The binder covered a methionine-rich surface of a copper(I)-binding protein, formed mostly by β-strands and their adjoining loops. In the starting design, a 63-residue minibinder, the second strand paired with an exposed strand edge of the target, while the first two helices laid side chains across the neighbouring hydrophobic face.

Target sequence: MNRVLRTALAAAILIVTPAFAHNGVVHLGPLNISVPFTRATLPNAPVGGGFFTVENTGTEADRLVSASSSVAKDIQIHSMAMEGDVMKMRELPDGLEIPAGETVVLSPGGFHLMFMGLNQAFVEGETVTVTLTFEKAGTVDVVLPVMTSAADAPAASEHAH

Starting design: AKIDENGIYTNRIELIGEAAKMMHDARYLVYLAFPEVKLYYTIIKIKREGNDIVFKYIPKENQ

This is the structural model for those sequences.
């Protein structure tokens, strides 16, 4: 499409997700997926997390219905929330709704992916690829940079700005 | 979180449905849910009560 050229992603645009030079935002129809990351794991950790933000710029709600990756036997979609004085964690068997015109954040302590049955450690500085399936927008690969094992993303640093 | 007369904090995570399969990963779940515990506290006890993870922690003495 000739209009793709005006996005300033010149002949360097790849069919693969072009996070290389342009903010790392993955586009899938009306969905914009951003701020991807995971945390480093110990060498034999059985589980790992997956985090990102989904903006739905469309006029219809969508739903994250499943996720998969070659690094894990299974991926569940979870919620965590304080209900009274108790943190409750539950699997979302029907997936996670992304309402029209809204932004949904998957983060530690909130909505998140749980990679289960890991076959490799998540090593800081490397990446993990997850395939996301949305009910309406379809399927896309997202690359999760592996951050520190304590990170709520590197933006959580409280040191001098 | 509740704090007792000795300065010991107690908190709880309830695992619901298929999330209960994560019970053996209790320390990971505590740090996922309460990142400040990893950064500023020492966990002194974690136990299972049914499908609940109950844990006790105290502030780290220095940074």

All structures and outcomes described here were computed predictions, and none was measured in the laboratory. Each mutant was built on the best design so far, called the parent, and compared with it.

## I13M

Ile13, in the binder's pairing strand, rested against target Met87. Replacing it with methionine brought a large predicted loss. The mutant could not be placed reliably on the target. A β-branched residue may have been needed to steady the strand, which flexible methionine would do less well.

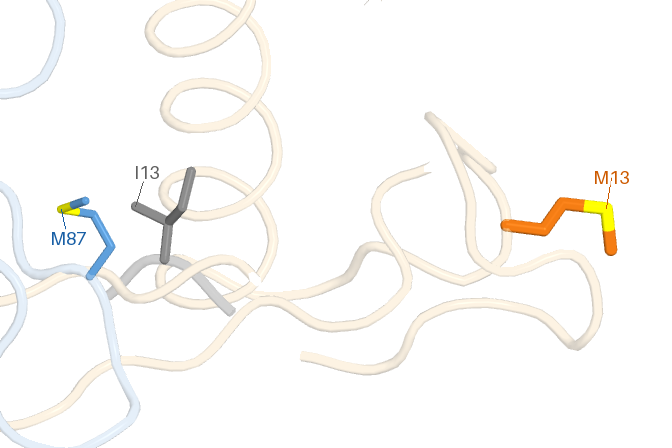
I13M laid onto the parent's pose near target Met87, with the old side chain gray, the new one orange and target residues blue. Throughout, dashed lines are the polar contacts of just the one model drawn; a bond that most other predictions lack is treated as absent in the text.

## L29M

L29M altered a leucine in the binder's second helix that touched target Met89. The result was a predicted loss. No dependable binding arrangement emerged, suggesting that hydrophobicity alone was insufficient and that leucine's shape mattered.

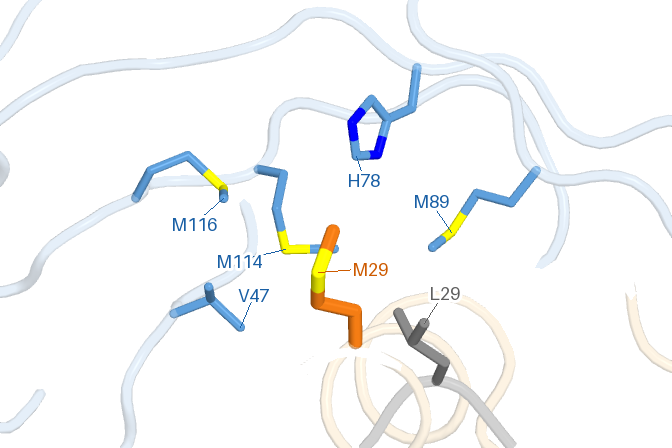
L29M with target Val47, His78, Met89, Met114 and Met116.

## N11R

Binder Asn11, in the pairing strand, only grazed target Asp85. Its change to arginine gave a large predicted gain, and this mutant became the parent. Arg11 merely brushed target Met82, while binder Tyr31 acquired a backbone hydrogen bond to target Arg39. The arginine's own contacts did not explain the gain, although a positive charge may have suited the acidic Asp85 nearby.

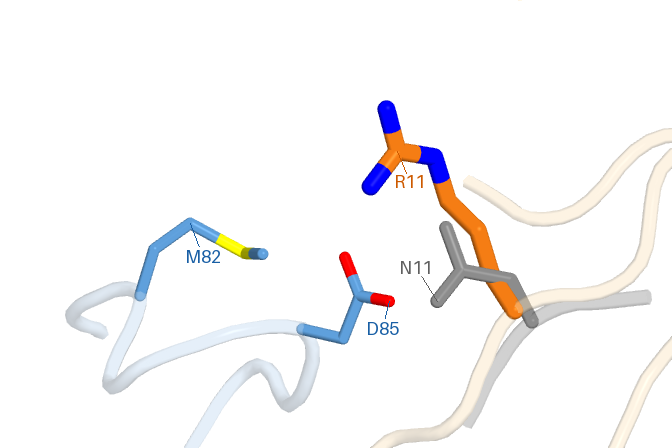
N11R beside target Met82 and Asp85.

## E14Q+L32V

Binder Glu14 paired through its backbone with target Met87 and Met89 and formed a salt bridge to Lys88. Binder Leu32, in the second helix, lay against target Phe51, Met80, Pro108 and His112. Together, E14Q+L32V caused a large predicted loss. Gln14 kept the pairing without the salt bridge, and Val32 reached only target His112 and Met114. Either the missing charge or the shorter side chain could have been responsible.

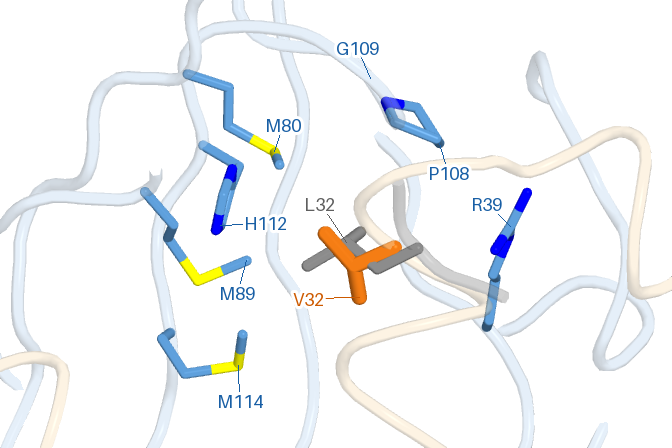
L32V with target residues including Met80, Pro108, His112 and Met114.

## E14R+K38L

This mutant reversed the charge of binder Glu14, the partner of target Lys88, and replaced binder Lys38, which hydrogen-bonded from the third helix to target Ser149. A large predicted loss followed. The binder shifted, with Arg14 now pairing with target Asp85 and Met87, and Leu38 touching target Ala150. Repulsion from Lys88 plausibly pushed the strand out of register, though this pair alone could not establish that.

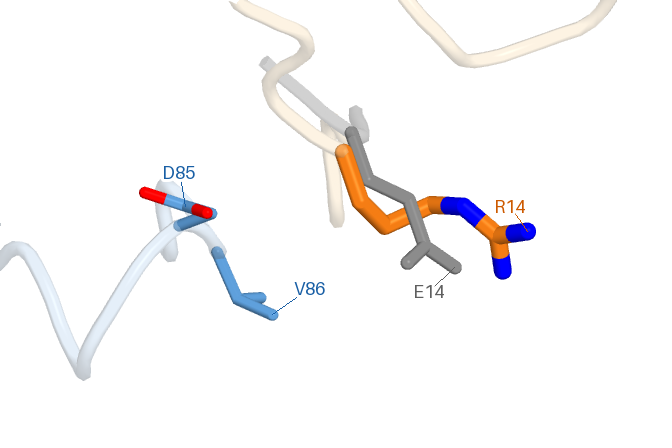
E14R near target Asp85 and Val86, with the parent laid onto the new pose.

## A1V+E18L

The binder's terminal Ala1 and first-helix Glu18 made glancing contact with target Asp85 and Glu91, respectively. A1V+E18L registered a predicted loss. Yet Val1 made a backbone hydrogen bond to Asp85, and Leu18 settled against target His78, Met89, Arg90 and Glu91. These added contacts left the loss unexplained.

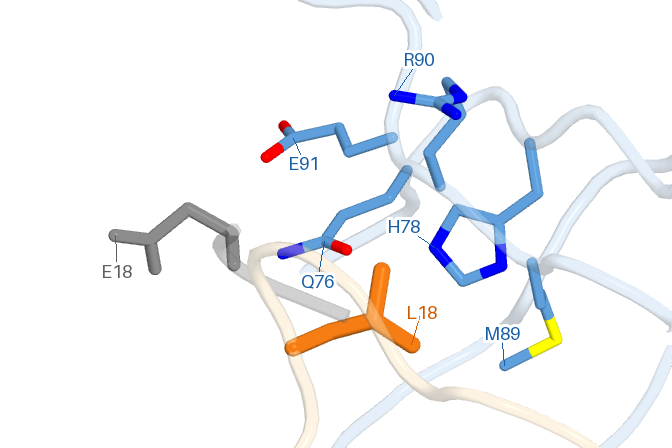
E18L among target Gln76, His78, Met89, Arg90 and Glu91.

## R12F

Arg12, in the binder's pairing strand, leaned on target Val86 and shared a backbone hydrogen bond with Met87. Phenylalanine here led to a predicted loss. Both contacts survived, so the cause may have lain in the lost charge or in exposing an aromatic ring to solvent.

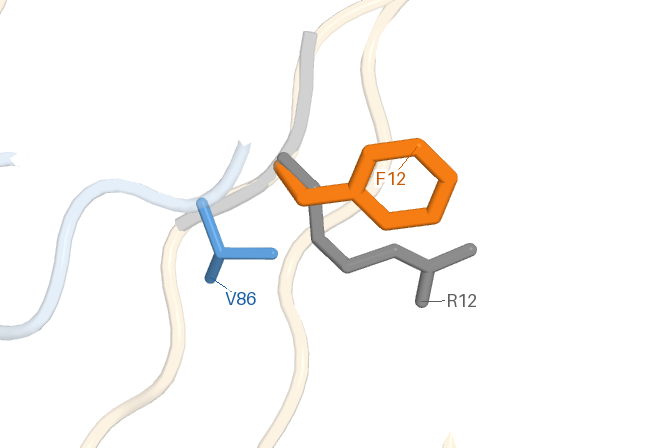
R12F beside target Val86.

## I16D

Further along that strand, binder Ile16 lay against target Lys88 and Arg90 and paired with the Met89 backbone. With I16D, the predicted loss was large. Asp16 retained the pairing and the Arg90 contact and hydrogen-bonded to the backbone of target Glu91, but left Lys88. The new bond probably could not replace nonpolar packing along the stems of the two basic side chains.

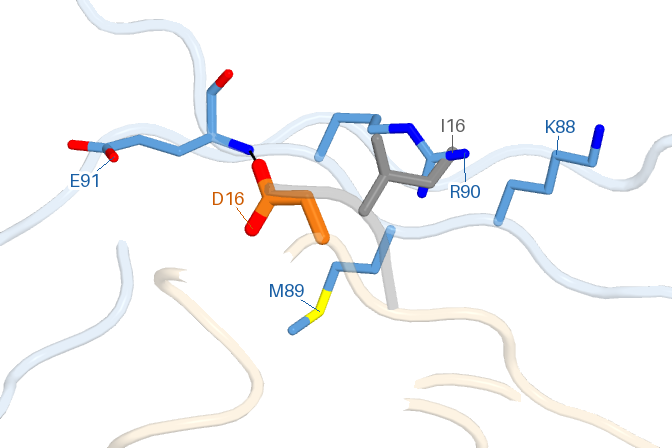
I16D with target Lys88, Met89, Arg90 and Glu91.

## E18L+A19S

Both mutations fell in the binder's first helix, where Glu18 skimmed target Glu91 and Ala19 sat against target Met89 and Arg90. The pair produced a predicted loss. Leu18 again made broad contact, whereas Ser19 held none steadily. Two losses involving E18L cast suspicion on it, but neither isolated it.

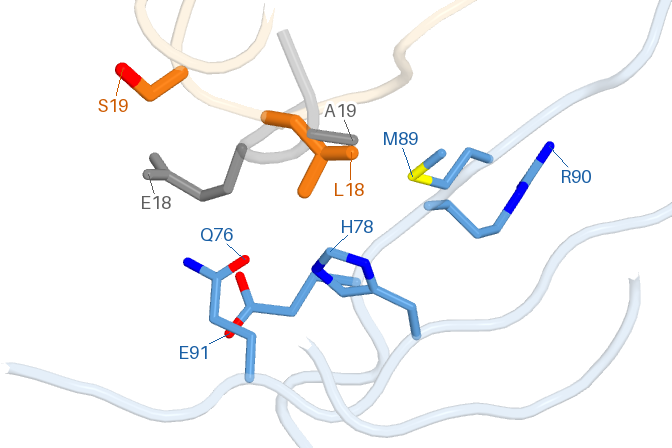
E18L+A19S near target Gln76, His78, Met89, Arg90 and Glu91.

## K38L

K38L by itself removed the binder lysine that hydrogen-bonded to target Ser149. The prediction was essentially unchanged. Leu38 met target Leu42 instead, and contacts elsewhere rearranged. The Ser149 bonds thus seemed dispensable, pointing to E14R as the likelier cause of the E14R+K38L loss.

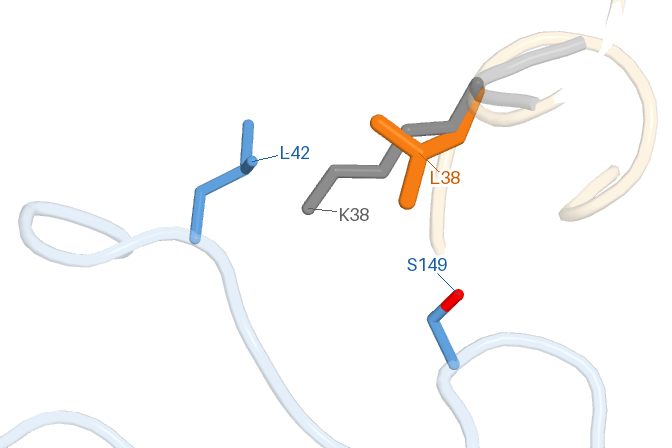
K38L with target Leu42 and Ser149, the parent laid onto the new pose.

## Y28T+F34Q

Binder Tyr28, in the second helix, covered target Val47, Gly48 and Met114 and hydrogen-bonded to the Gly49 backbone. In the following loop, binder Phe34 touched target Met82 and Met87. Y28T+F34Q incurred a large predicted loss. The binder had no reliable placement, perhaps because two smaller polar residues could not cover this hydrophobic face.

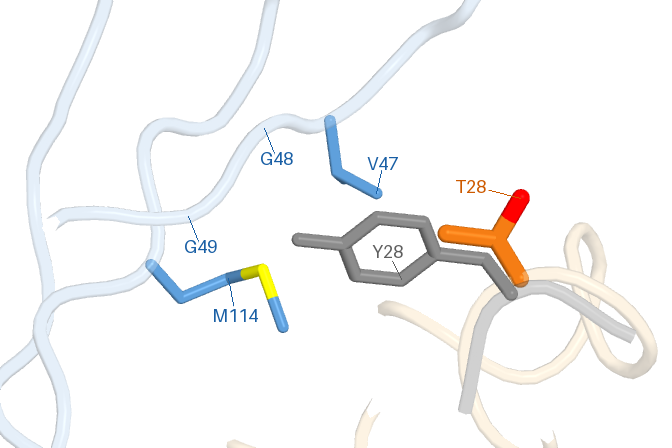
Y28T with target Val47, Gly48, Gly49 and Met114.

## F34S

Here only binder Phe34, the ring against target Met82 and Met87, was replaced. This sufficed for a large predicted loss. Ser34 made no lasting contact, and binder Ile13 also parted from Met87. The ring probably anchored both methionines, whose flexible, sulfur-bearing side chains fit well against aromatic faces.

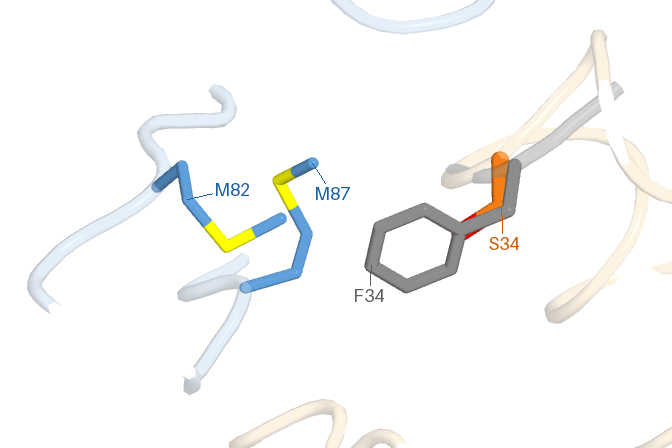
F34S beside target Met82 and Met87.

## A19F

A19F enlarged the binder alanine facing target Met89 and Arg90. Neither a gain nor a loss was evident in the prediction. Phe19 additionally reached target His78 and Glu91, but binder Met22 withdrew from target Val47 and Met89. The site apparently accommodated bulk by trading one set of contacts for another.

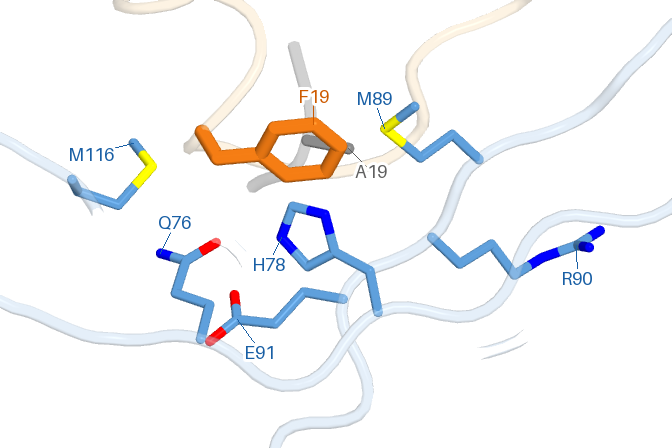
A19F with target residues including His78, Met89, Arg90 and Glu91.

## D25Y+L32F

Asp25, in a binder loop, touched target Val47, while binder Leu32 occupied the patch around target Phe51, Met80 and His112. D25Y+L32F yielded a predicted gain and became the parent. Tyr25 spanned target Pro46 and Val47. Phe32 kept the patch and extended to target Gly49, Met89 and Met114, giving up Pro108 and a backbone bond to Gly109. Binder Ile16 and Glu18 also gained backbone hydrogen bonds to target Glu91 and Gln76, respectively. Fuller coverage of the nonpolar surface was a likely reason, though neither mutation could be credited separately.

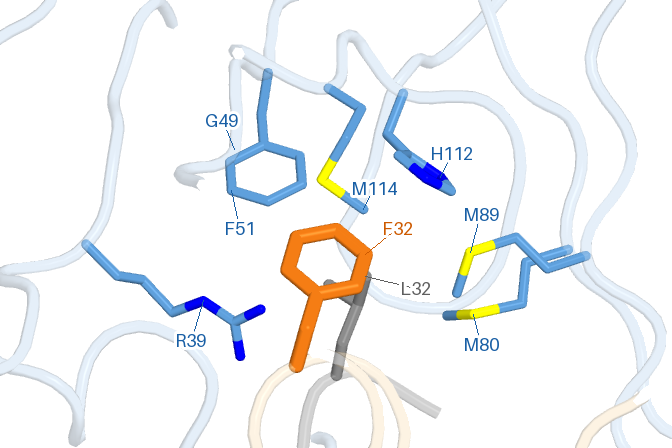
L32F with target residues including Gly49, Phe51, Met80, Met89, His112 and Met114.

## Y28I+Y57I

In the new parent, binder Tyr28 rested on target Leu42, Ala45 and Pro46, whereas Tyr57, in the binder's fourth strand, had no stable target contact. Changing both to isoleucine resulted in a predicted loss. Ile28 retained only Pro46, Ile57 stayed off the interface, and binder Tyr31 lost Leu42. Reduced coverage of the target loop may have been responsible, as may an effect of Y57I on the binder's fold.

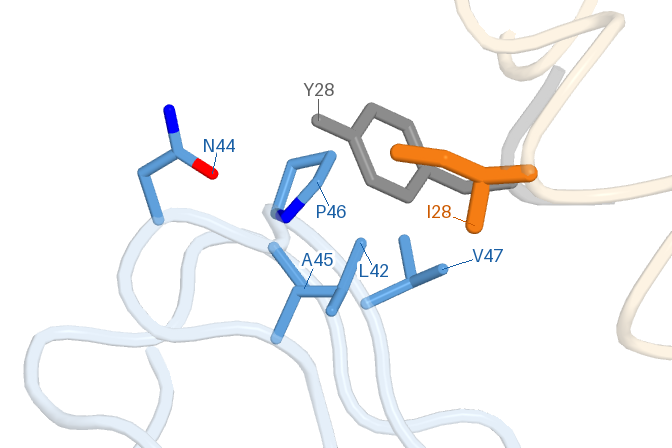
Y28I with target Leu42, Asn44, Ala45, Pro46 and Val47.

## L29R

Binder Leu29 now lay only lightly against target Val47, Met89 and Met114. Substituting arginine gave a large predicted loss. Arg29 made similarly faint contacts, while binder Met22 lost its hold on target His78 and Met114. Placing an unpaired charge in these nonpolar surroundings was probably costly.

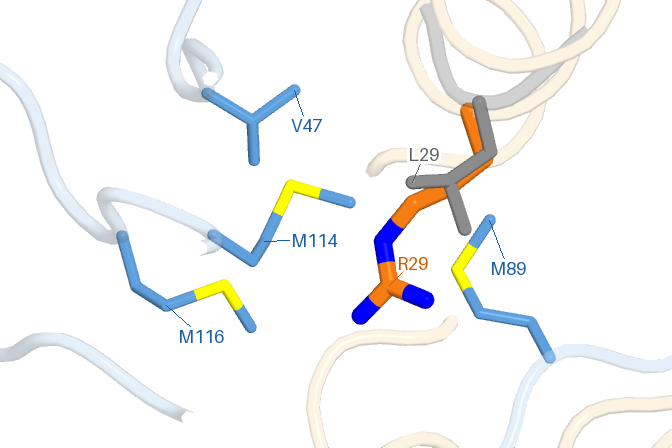
L29R among target Val47, Met89, Met114 and Met116.

## The final design

The best design carried N11R+D25Y+L32F and showed a large predicted gain over the start, with a confidently modelled interface.

Final sequence: AKIDENGIYTRRIELIGEAAKMMHYARYLVYFAFPEVKLYYTIIKIKREGNDIVFKYIPKENQ

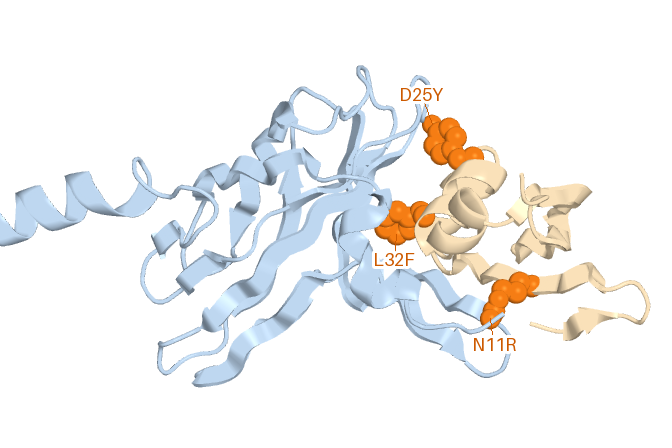
The final complex, with the target pale blue, the binder pale orange and the side chains changed by N11R+D25Y+L32F as orange spheres.

The predictions favored a binder strand paired with the backbone of target Met87, Met89 and Glu91. Along it, they preferred arginine at positions 11 and 12, isoleucine at 13 and 16, and probably glutamate at 14, opposite target Lys88. Beside the strand, they favored aromatic cover: binder Phe34 on target Met82 and Met87, binder Phe32 near target Phe51 and His112, and binder Tyr25 and Tyr28 around target Pro46, although only position 34 among these was tested alone. Leucine was preferred at binder position 29, while 19 tolerated phenylalanine and 38 leucine.

They disfavored small polar residues at binder positions 16 and 34, methionine at 13 or 29, and positive charge at 29 and probably at 14. Extra contacts in the first helix were not enough, by themselves, to give a predicted gain.